Student: The target is a bacterial SAM-dependent methyltransferase: MRNIKSVADVLAGRKRDRLSDLGYRLMSGAIKAADLFLNYSAKNFQTLLLQPGQTVIDYGCGPGRYVPMAARAVGPHGKVFAVDIHPLAVAKVNRIIKAKRLVNVEAVQIDGYRTPLEKEIADVIYALEMFHMVKQPGELLQEFARLLKKEGVLLMGDGHQSRDETITKIEDSGALIVFGQTDKYVRCRRA

The starting minibinder is: NPIYDELMAMIDRVMAGDDEFAEENFQRFVDLFIELLLAAQTSPDSKEGFFGIEEAVDQALEQ

Backbone model:
């Protein structure tokens, strides 16, 4: 009798923090179900308080659930970079951009922790449900510090880890300072 | 596929505007969705069902 693989085994990928294609589809579907059943993304998005004219990075954007809302919030003089390591995520975001004619959004696929964007470009980075899966949190947090403007803010969600674990990883990095938190995420600035 | 059928019925009921049902049954939906994924490892019918639910949720959100 064959063993059925665990959810964790199905979700595992072979590259940096990348899920298998089927694992990505499960994660994406569960997020979309939360949107459908609970209006989850719209409620969470409101807490980000994005402002017109900002440059923002949706890091780990997944199926792009925040992309249209972020594009609207920053407006025609702002910019959204939707960043993900998974090619299915980037493909979905590009379809959203085309379908909704979002002129202020760019999808960015990455393979490592370095993002092909200039230092000090972002007013806000939000990474809401991915941090628990990051194998090298210090490296990621250094990259966020590089991308943030001096007065820029990182909004980091816990994902499936505890708040204490999130804060510990951030403080151990030395790259960012936690200066606030909500029930949904911690707020960080450059060290 | 009975898992697929139940998931589709739940989507239909949420789309009908039953917000109380949606809140009370979200966890059950996720549990069945995971069960369908696990069955998909050994069953082409369940794999097709999983992709079908994914598309149905996409369509529901676009309305």
């Amino acid at each position: 009798m064959r063993n059925i693989k665990s959810v964790a085994d199905v979700l595992a990928g072979r590259k940096r923090d990348r899920l298998s294609d089927l694992g990505y589809r499960l994660m994406s579907g569960a997020i979309k179900a939360a949107d459908l059943f609970l209006n989850y993304s719209a409620k969470n998005f409101q807490t980000l308080l994005l402002q017109p004219g900002q440059t923002v990075i949706d890091y780990g954007c997944g199926p792009g659930r925040y992309v249209p809302m972020a594009a609207r919030a920053v407006g025609p003089h702002g910019k959204v970079f939707a960043v993900d390591i998974h090619p299915l995520a980037v493909a979905k975001v590009n379809r959203i951009i085309k379908a909704k004619r979002l002129v202020n959004v760019e999808a960015v696929q990455i393979d490592g922790y370095r993002t092909p964007l200039e230092k000090e470009i972002a007013d806000v980075i939000y990474a809401l449900e991915m941090f628990h899966m990051v194998k090298q949190p210090g490296e990621l947090l250094q990259e966020f510090a590089r991308l943030l403007k001096k007065e820029g803010v990182l909004l980091m969600g816990d994902g499936h880890q505890s708040r204490d674990e999130t804060i510990t990883k951030i403080e151990d990095s030395g790259a960012l300072i936690v200066f606030g938190q909500t029930d949904k995420y911690v707020r960080c600035r450059r060290a | 596929n009975p898992i697929y059928d139940e998931l589709m019925a739940m989507i239909d009921r949420v789309m009908a505007g039953d917000d109380e049902f949606a809140e009370e049954n979200f966890q059950r939906f996720v549990d069945l969705f995971i069960e369908l994924l696990l069955a998909a490892q050994t069953s082409p019918d369940s794999k097709e069902g999983f992709f079908g639910i994914e598309e149905a949720v996409d369509q529901a959100l676009e309305q």

Tutor: However plausible they look, the structures and binding effects here are predictions, not measurements.

Student: Binder V14 touches target L36 and F37, binder L37 meets target V10, L22 and L26, and binder L38 grazes target I4 and K5. Does V to L at position 14, L to A at 37 and L to K at 38 improve binding?

Tutor: No, predicted binding is worse, so the start remains our template. No reliable pose emerges to show why.

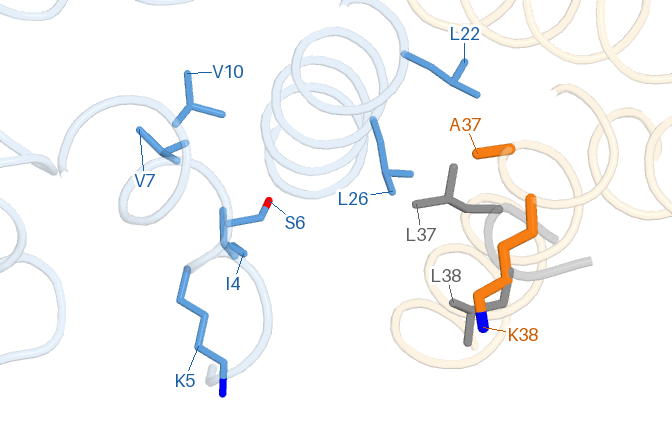
L to A at 37 and L to K at 38 near target I4, K5, L22 and L26, with old side chains gray, new ones orange and target residues blue. Only one of the repeated predictions is pictured each time, with dashes for its possible hydrogen bonds; the text goes by what most predictions agree on, which may be fewer bonds.

Student: Binder F26 rests against target A33, A34, F37 and L38. Is F to N at position 26 stronger, weaker or unchanged?

Tutor: Weaker, by prediction, with no dependable pose. Small, polar asparagine probably cannot cover that greasy patch.

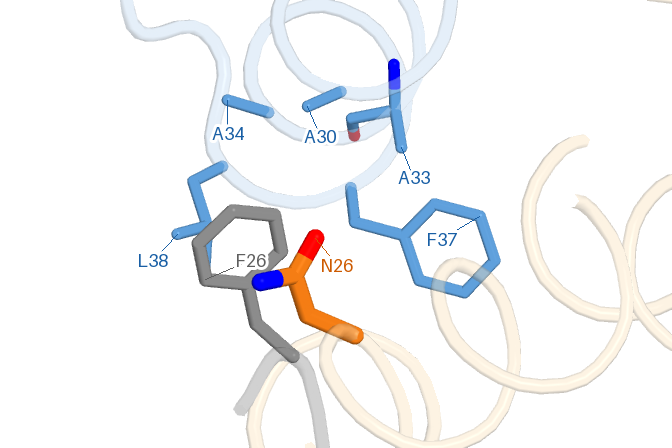
F to N at 26, beside target A33, A34, F37 and L38.

Student: Binder D19 lacks steady contacts, L37 meets target V10, L22 and L26, and binder V57 touches target K32. With D to Q at position 19, L to G at 37 and V to Y at 57, does the hold change?

Tutor: Yes, this variant is predicted to hold better and becomes the template. Binder Y57 lies against target G29, K32 and A33, hydrogen-bonding to G29's backbone. Binder Q19 bonds to target F37's backbone, while the glycine contributes little contact. Any of the replacements could be responsible.

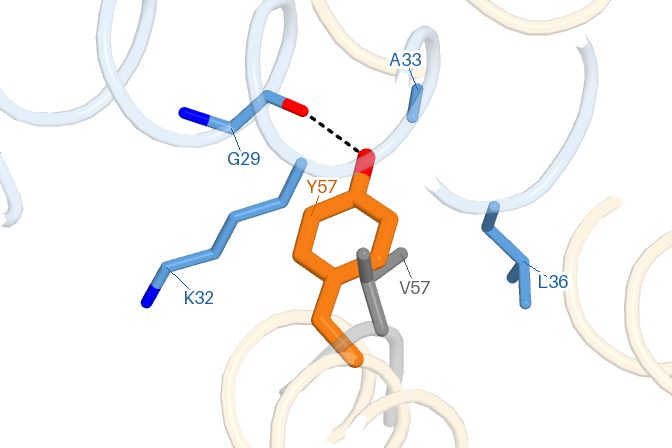
V to Y at 57, beside target G29, K32 and A33.

Student: Binder A22 touches target F37, which binder N25 grazes. Rate A to M at position 22, N to M at 25 and, replacing that new tyrosine, Y to Q at 57.

Tutor: Very harmful, the prediction suggests. The pose is uncertain, but glutamine may sacrifice nonpolar packing.

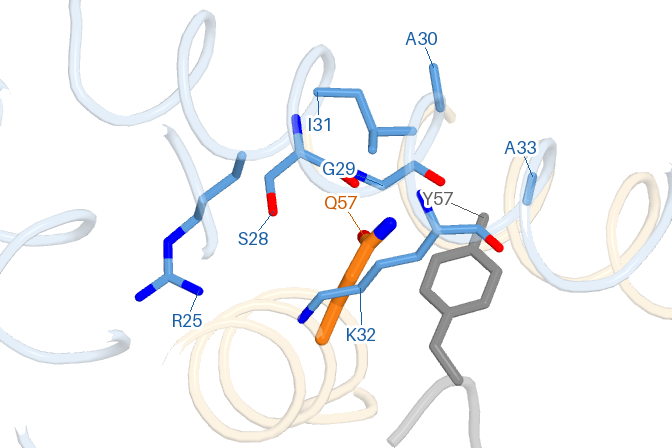
Y to Q at 57, overlaid on the earlier pose near target G29, K32 and A33.

Student: Binder F50 covers target R25 and L26, binder E54 pairs with target R25, and binder L61 meets target K32, D35 and L36. Does F to E at position 50, E to D at 54 and L to K at 61 improve binding?

Tutor: No, computed binding is far worse, without a trustworthy pose. Charging two hydrophobic contact positions is probably costly.

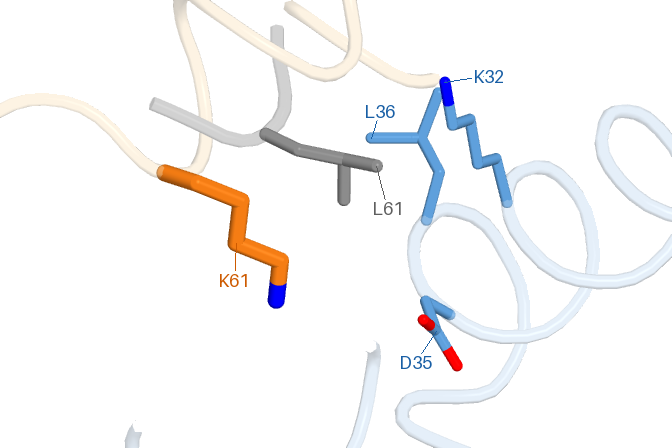
L to K at 61, overlaid on the earlier pose near target K32, D35 and L36.

Student: Binder Y57 covers target G29, K32 and A33; binder L7 and E62 lack steady contacts. How would you classify L to Q at position 7, Y to L at 57 and E to D at 62?

Tutor: A much weaker predicted binder. With no settled pose, the cause is unclear.

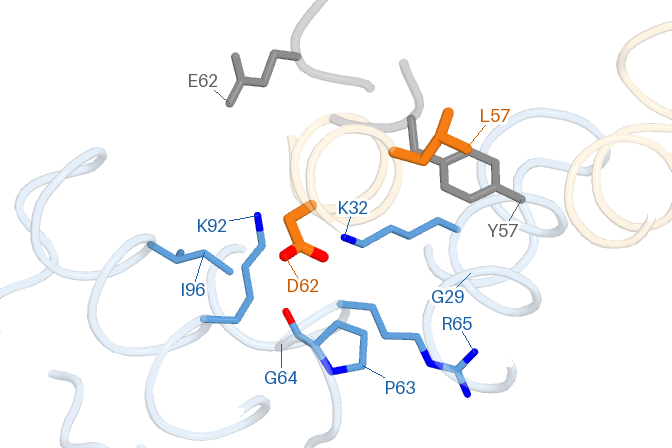
Y to L at 57 and E to D at 62, overlaid on the earlier pose near target G29, K32 and K92.

Student: Binder E35 has no steady partner, and F51 grazes target R25. Does the hold change if Y to L at position 57 comes with E to Q at 35 and F to E at 51?

Tutor: Yes, the modelled hold is far better, making this the template. Binder L57 covers target G29, K32 and A33 without the hydrogen bond, and binder D58 gains packing against target K32. The other two positions' contacts are unchanged, yet leucine's companions evidently matter.

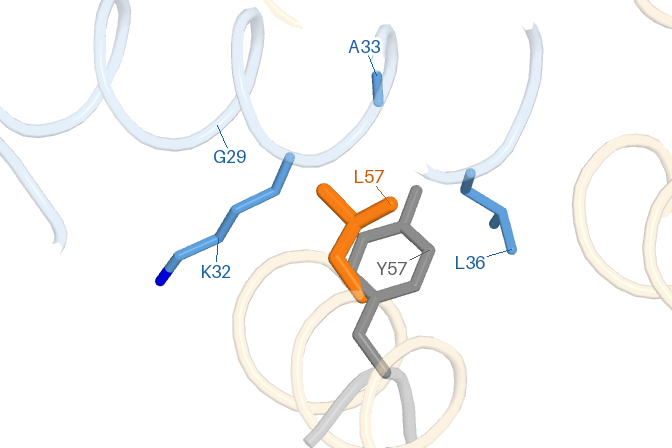
Y to L at 57, beside target G29, K32 and A33.

Student: Binder A22 touches target F37, while binder I34 and G37 skim target L26. Rate A to L at position 22, I to W at 34 and G to Y at 37.

Tutor: Very harmful, by prediction. The tryptophan reaches target I4 through V7, and the tyrosine meets target L22 and L26, but binder positions 10, 11 and 22 lose target L36 or F37. Added bulk may dislodge that end.

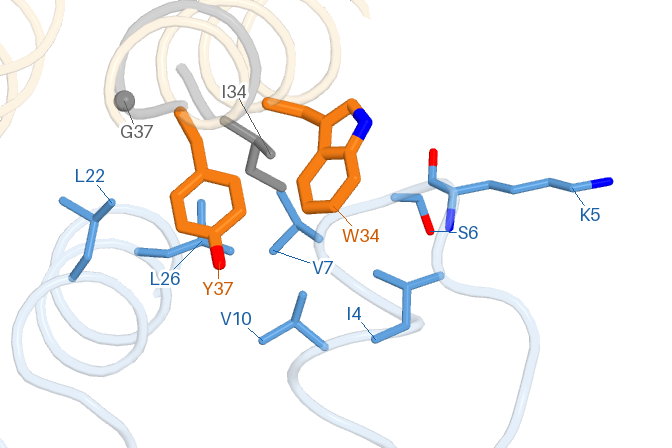
I to W at 34 and G to Y at 37, near target K5, V7, L22 and L26.

Student: Binder V14 touches target L36 and F37, binder Q19 now lacks steady contacts, and L57 covers target G29, K32 and A33. Does V to I at position 14, Q to D at 19 and L to V at 57 help?

Tutor: No, predicted binding is far worse. Isoleucine keeps both partners, but valine retains only target K32, perhaps being too short.

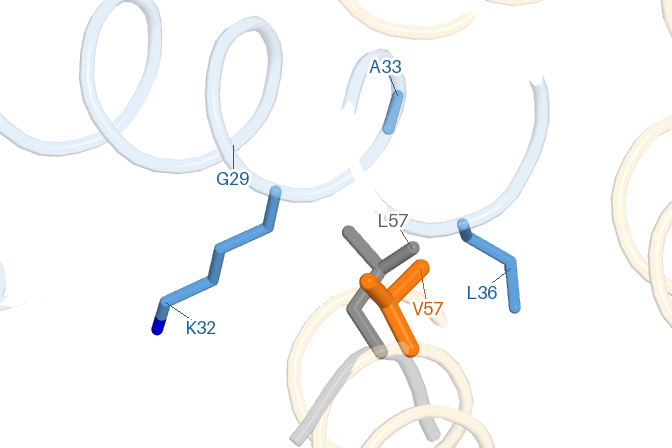
L to V at 57, beside target G29, K32 and A33.

Student: Binder Q41 touches target L22. Is Q to L at position 41 stronger, weaker or unchanged?

Tutor: Much weaker, as computed. Leucine keeps that contact, but binder I11, L57 and D58 each lose one. Despite gains elsewhere, the binder may sit less favorably.

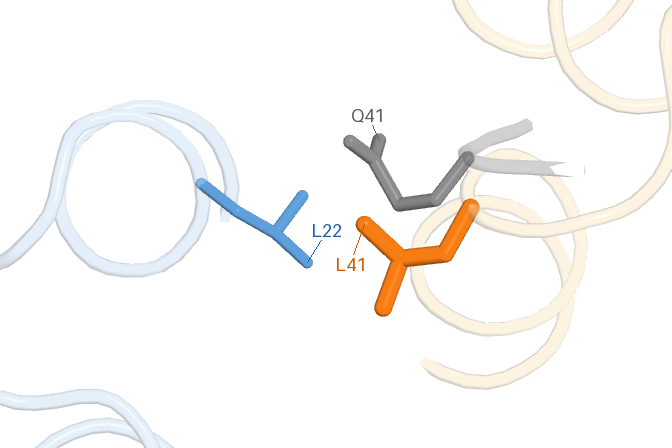
Q to L at 41, beside target L22.

Student: Binder A22 touches target F37, binder E51 grazes target R25, and binder L57 covers target G29, K32 and A33. Does A to L at position 22, E to M at 51 and L to Y at 57 alter the hold?

Tutor: Yes, the predicted hold drops sharply, leaving no reliable pose. Every variant enlarging position 22 fares badly, suggesting crowding, though none isolates it.

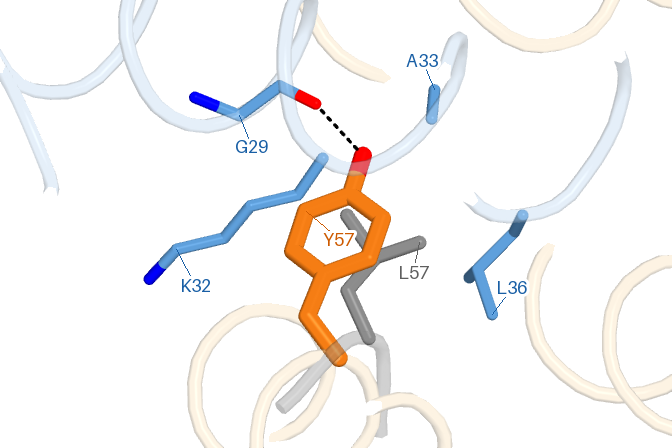
L to Y at 57, beside target G29, K32 and A33.

Student: Binder G37 skims target L22 and L26, while binder F50 and E54 engage target R25. Rate G to N at position 37, F to M at 50 and E to P at 54.

Tutor: Expected to be very harmful. Asparagine touches target L26, but binder positions 50, 54 and 57 lose their partners. Proline probably distorts the third helix.

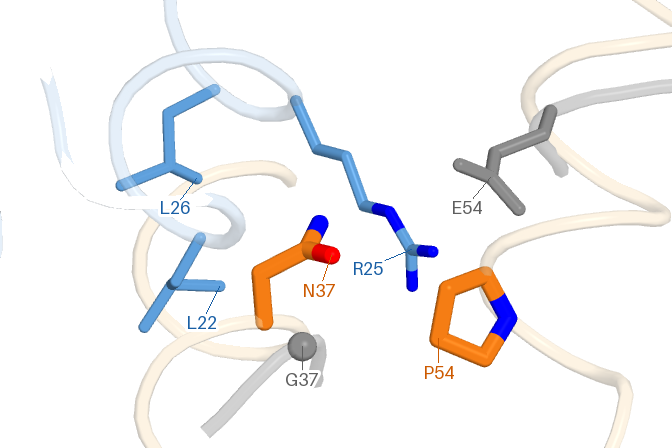
G to N at 37 and E to P at 54, near target L22, R25 and L26.

Student: Binder E62 has no steady partner. Does E to Q at position 62 improve binding?

Tutor: No, modelled binding is far worse. Binder L57 loses target A33, and binder D58 loses packing against target K32. Glutamine gains no contact, so the lost charge may matter.

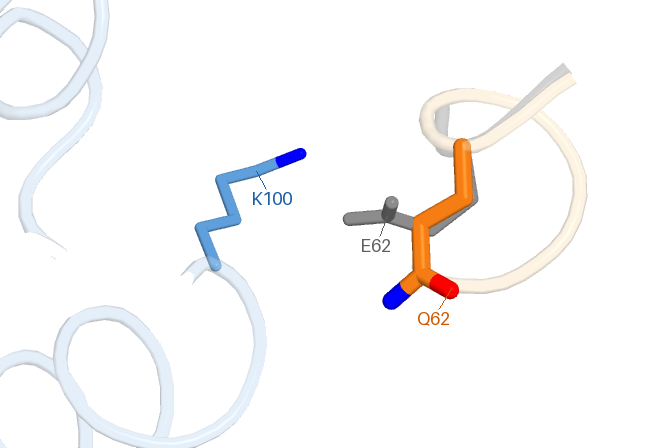
E to Q at 62, near target K100.

Student: Binder L7, E20 and D31 also lack steady contacts. Where does L to Q at position 7, E to K at 20 and D to N at 31 fall?

Tutor: Much weaker, by prediction. None gains a partner, and binder M10, L57 and D58 each lose a contact. Reduced negative charge or a loosened fold might contribute.

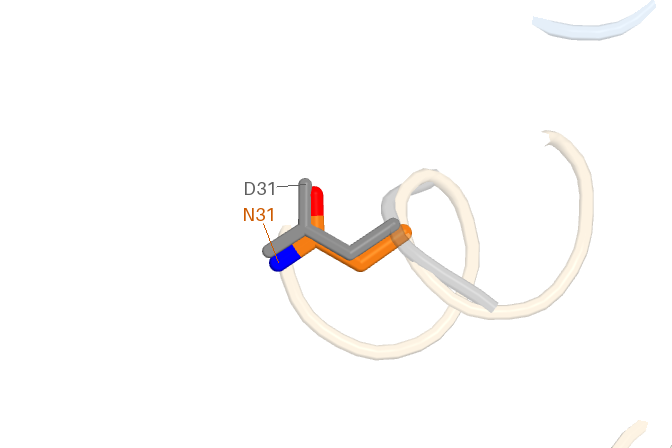
D to N at 31, with no target residue close enough to draw.

Student: Back at partnerless binder E62, does E to D at position 62 change the hold?

Tutor: Yes, it is predicted to hold better and becomes the template. The same contacts disappear as with glutamine, so they cannot explain the result. A shorter acid may suit the nearby target lysines.

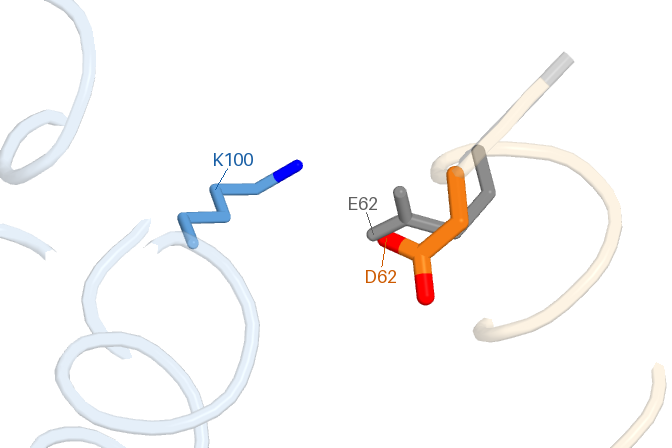
E to D at 62, near target K100.

Student: Binder F50 covers target R25 and L26, binder L57 meets target G29 and K32, and binder A60 touches target L36. Rate F to A at position 50, L to V at 57 and A to L at 60.

Tutor: Very harmful, as modelled, with no dependable pose. Two shrunken side chains may leave gaps while the third crowds.

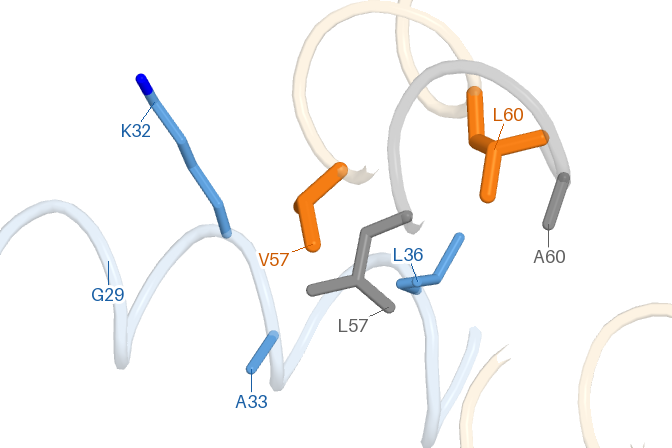
L to V at 57 and A to L at 60, near target G29, K32 and L36.

Student: Binder F33 covers target L26 and G29, partners it shares with binder F50 and L57 respectively. Does F to D at positions 33 and 50, with L to E at 57, improve binding?

Tutor: No, predicted binding is far worse and the pose unresolved. Burying three acids against a largely nonpolar surface is probably expensive.

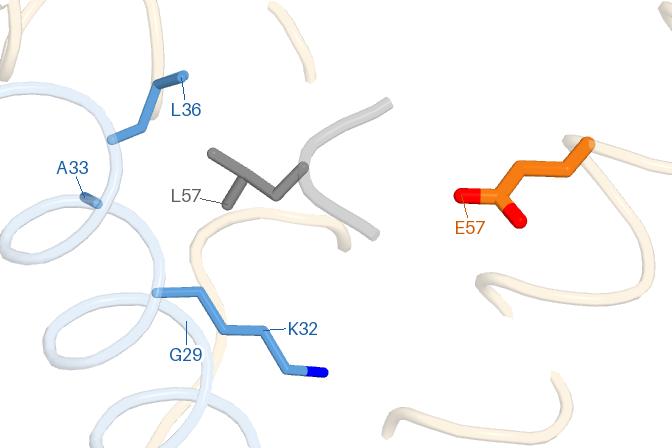
L to E at 57, overlaid on the earlier pose near target G29 and K32.

Student: Binder M15 grazes target L36, binder F26 covers target A33, A34, F37 and L38, and binder F50 meets target R25 and L26. Classify M to Y at position 15, F to L at 26 and F to V at 50.

Tutor: A much weaker computed binder. Leucine keeps all four partners, but tyrosine has none and valine only brushes target R25. Losing the two rings probably thins the packing.

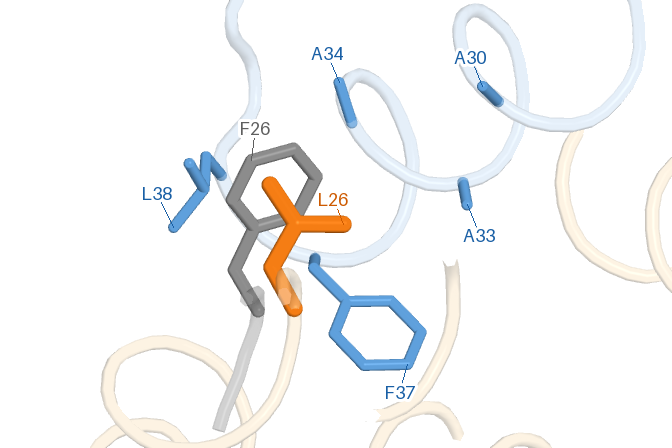
F to L at 26, beside target A33, A34, F37 and L38.

Student: Which design ranks best overall?

Tutor: The template carrying Q19, Q35, G37, E51, L57 and D62, predicted to bind far better than the start: NPIYDELMAMIDRVMAGDQEFAEENFQRFVDLFIQLGLAAQTSPDSKEGFEGIEEALDQALDQ

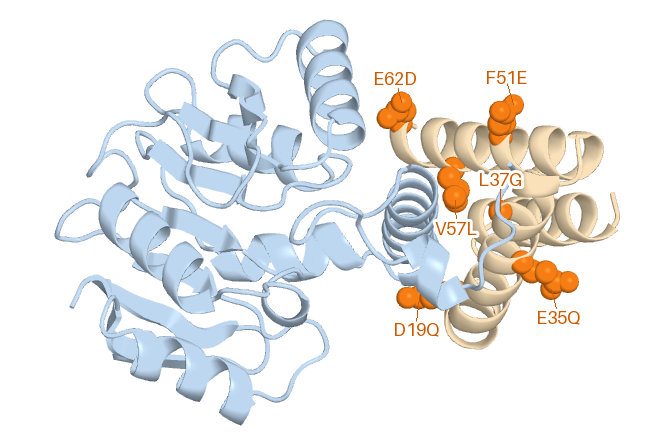
The final complex, target pale blue and binder pale orange, with side chains that differ from the start as orange spheres.

Student: What does this target want from a binder?

Tutor: The predictions favor hydrophobic coverage of the target's helical surface from L22 to L38. The binder supplies phenylalanines at 26, 29, 33 and 50 and leucines at 57 and 61, supported by M10, I11 and V14. Binder E54 forms a salt bridge with target R25, as does binder D58 with target K32 and K92.

Single replacements favor binder F26 over asparagine, Q41 over leucine, and an acid at 62, preferably aspartate. Less certainly, combined replacements argue against bulk at 22, valine at 57, proline at 54, and charged or smaller side chains at 50.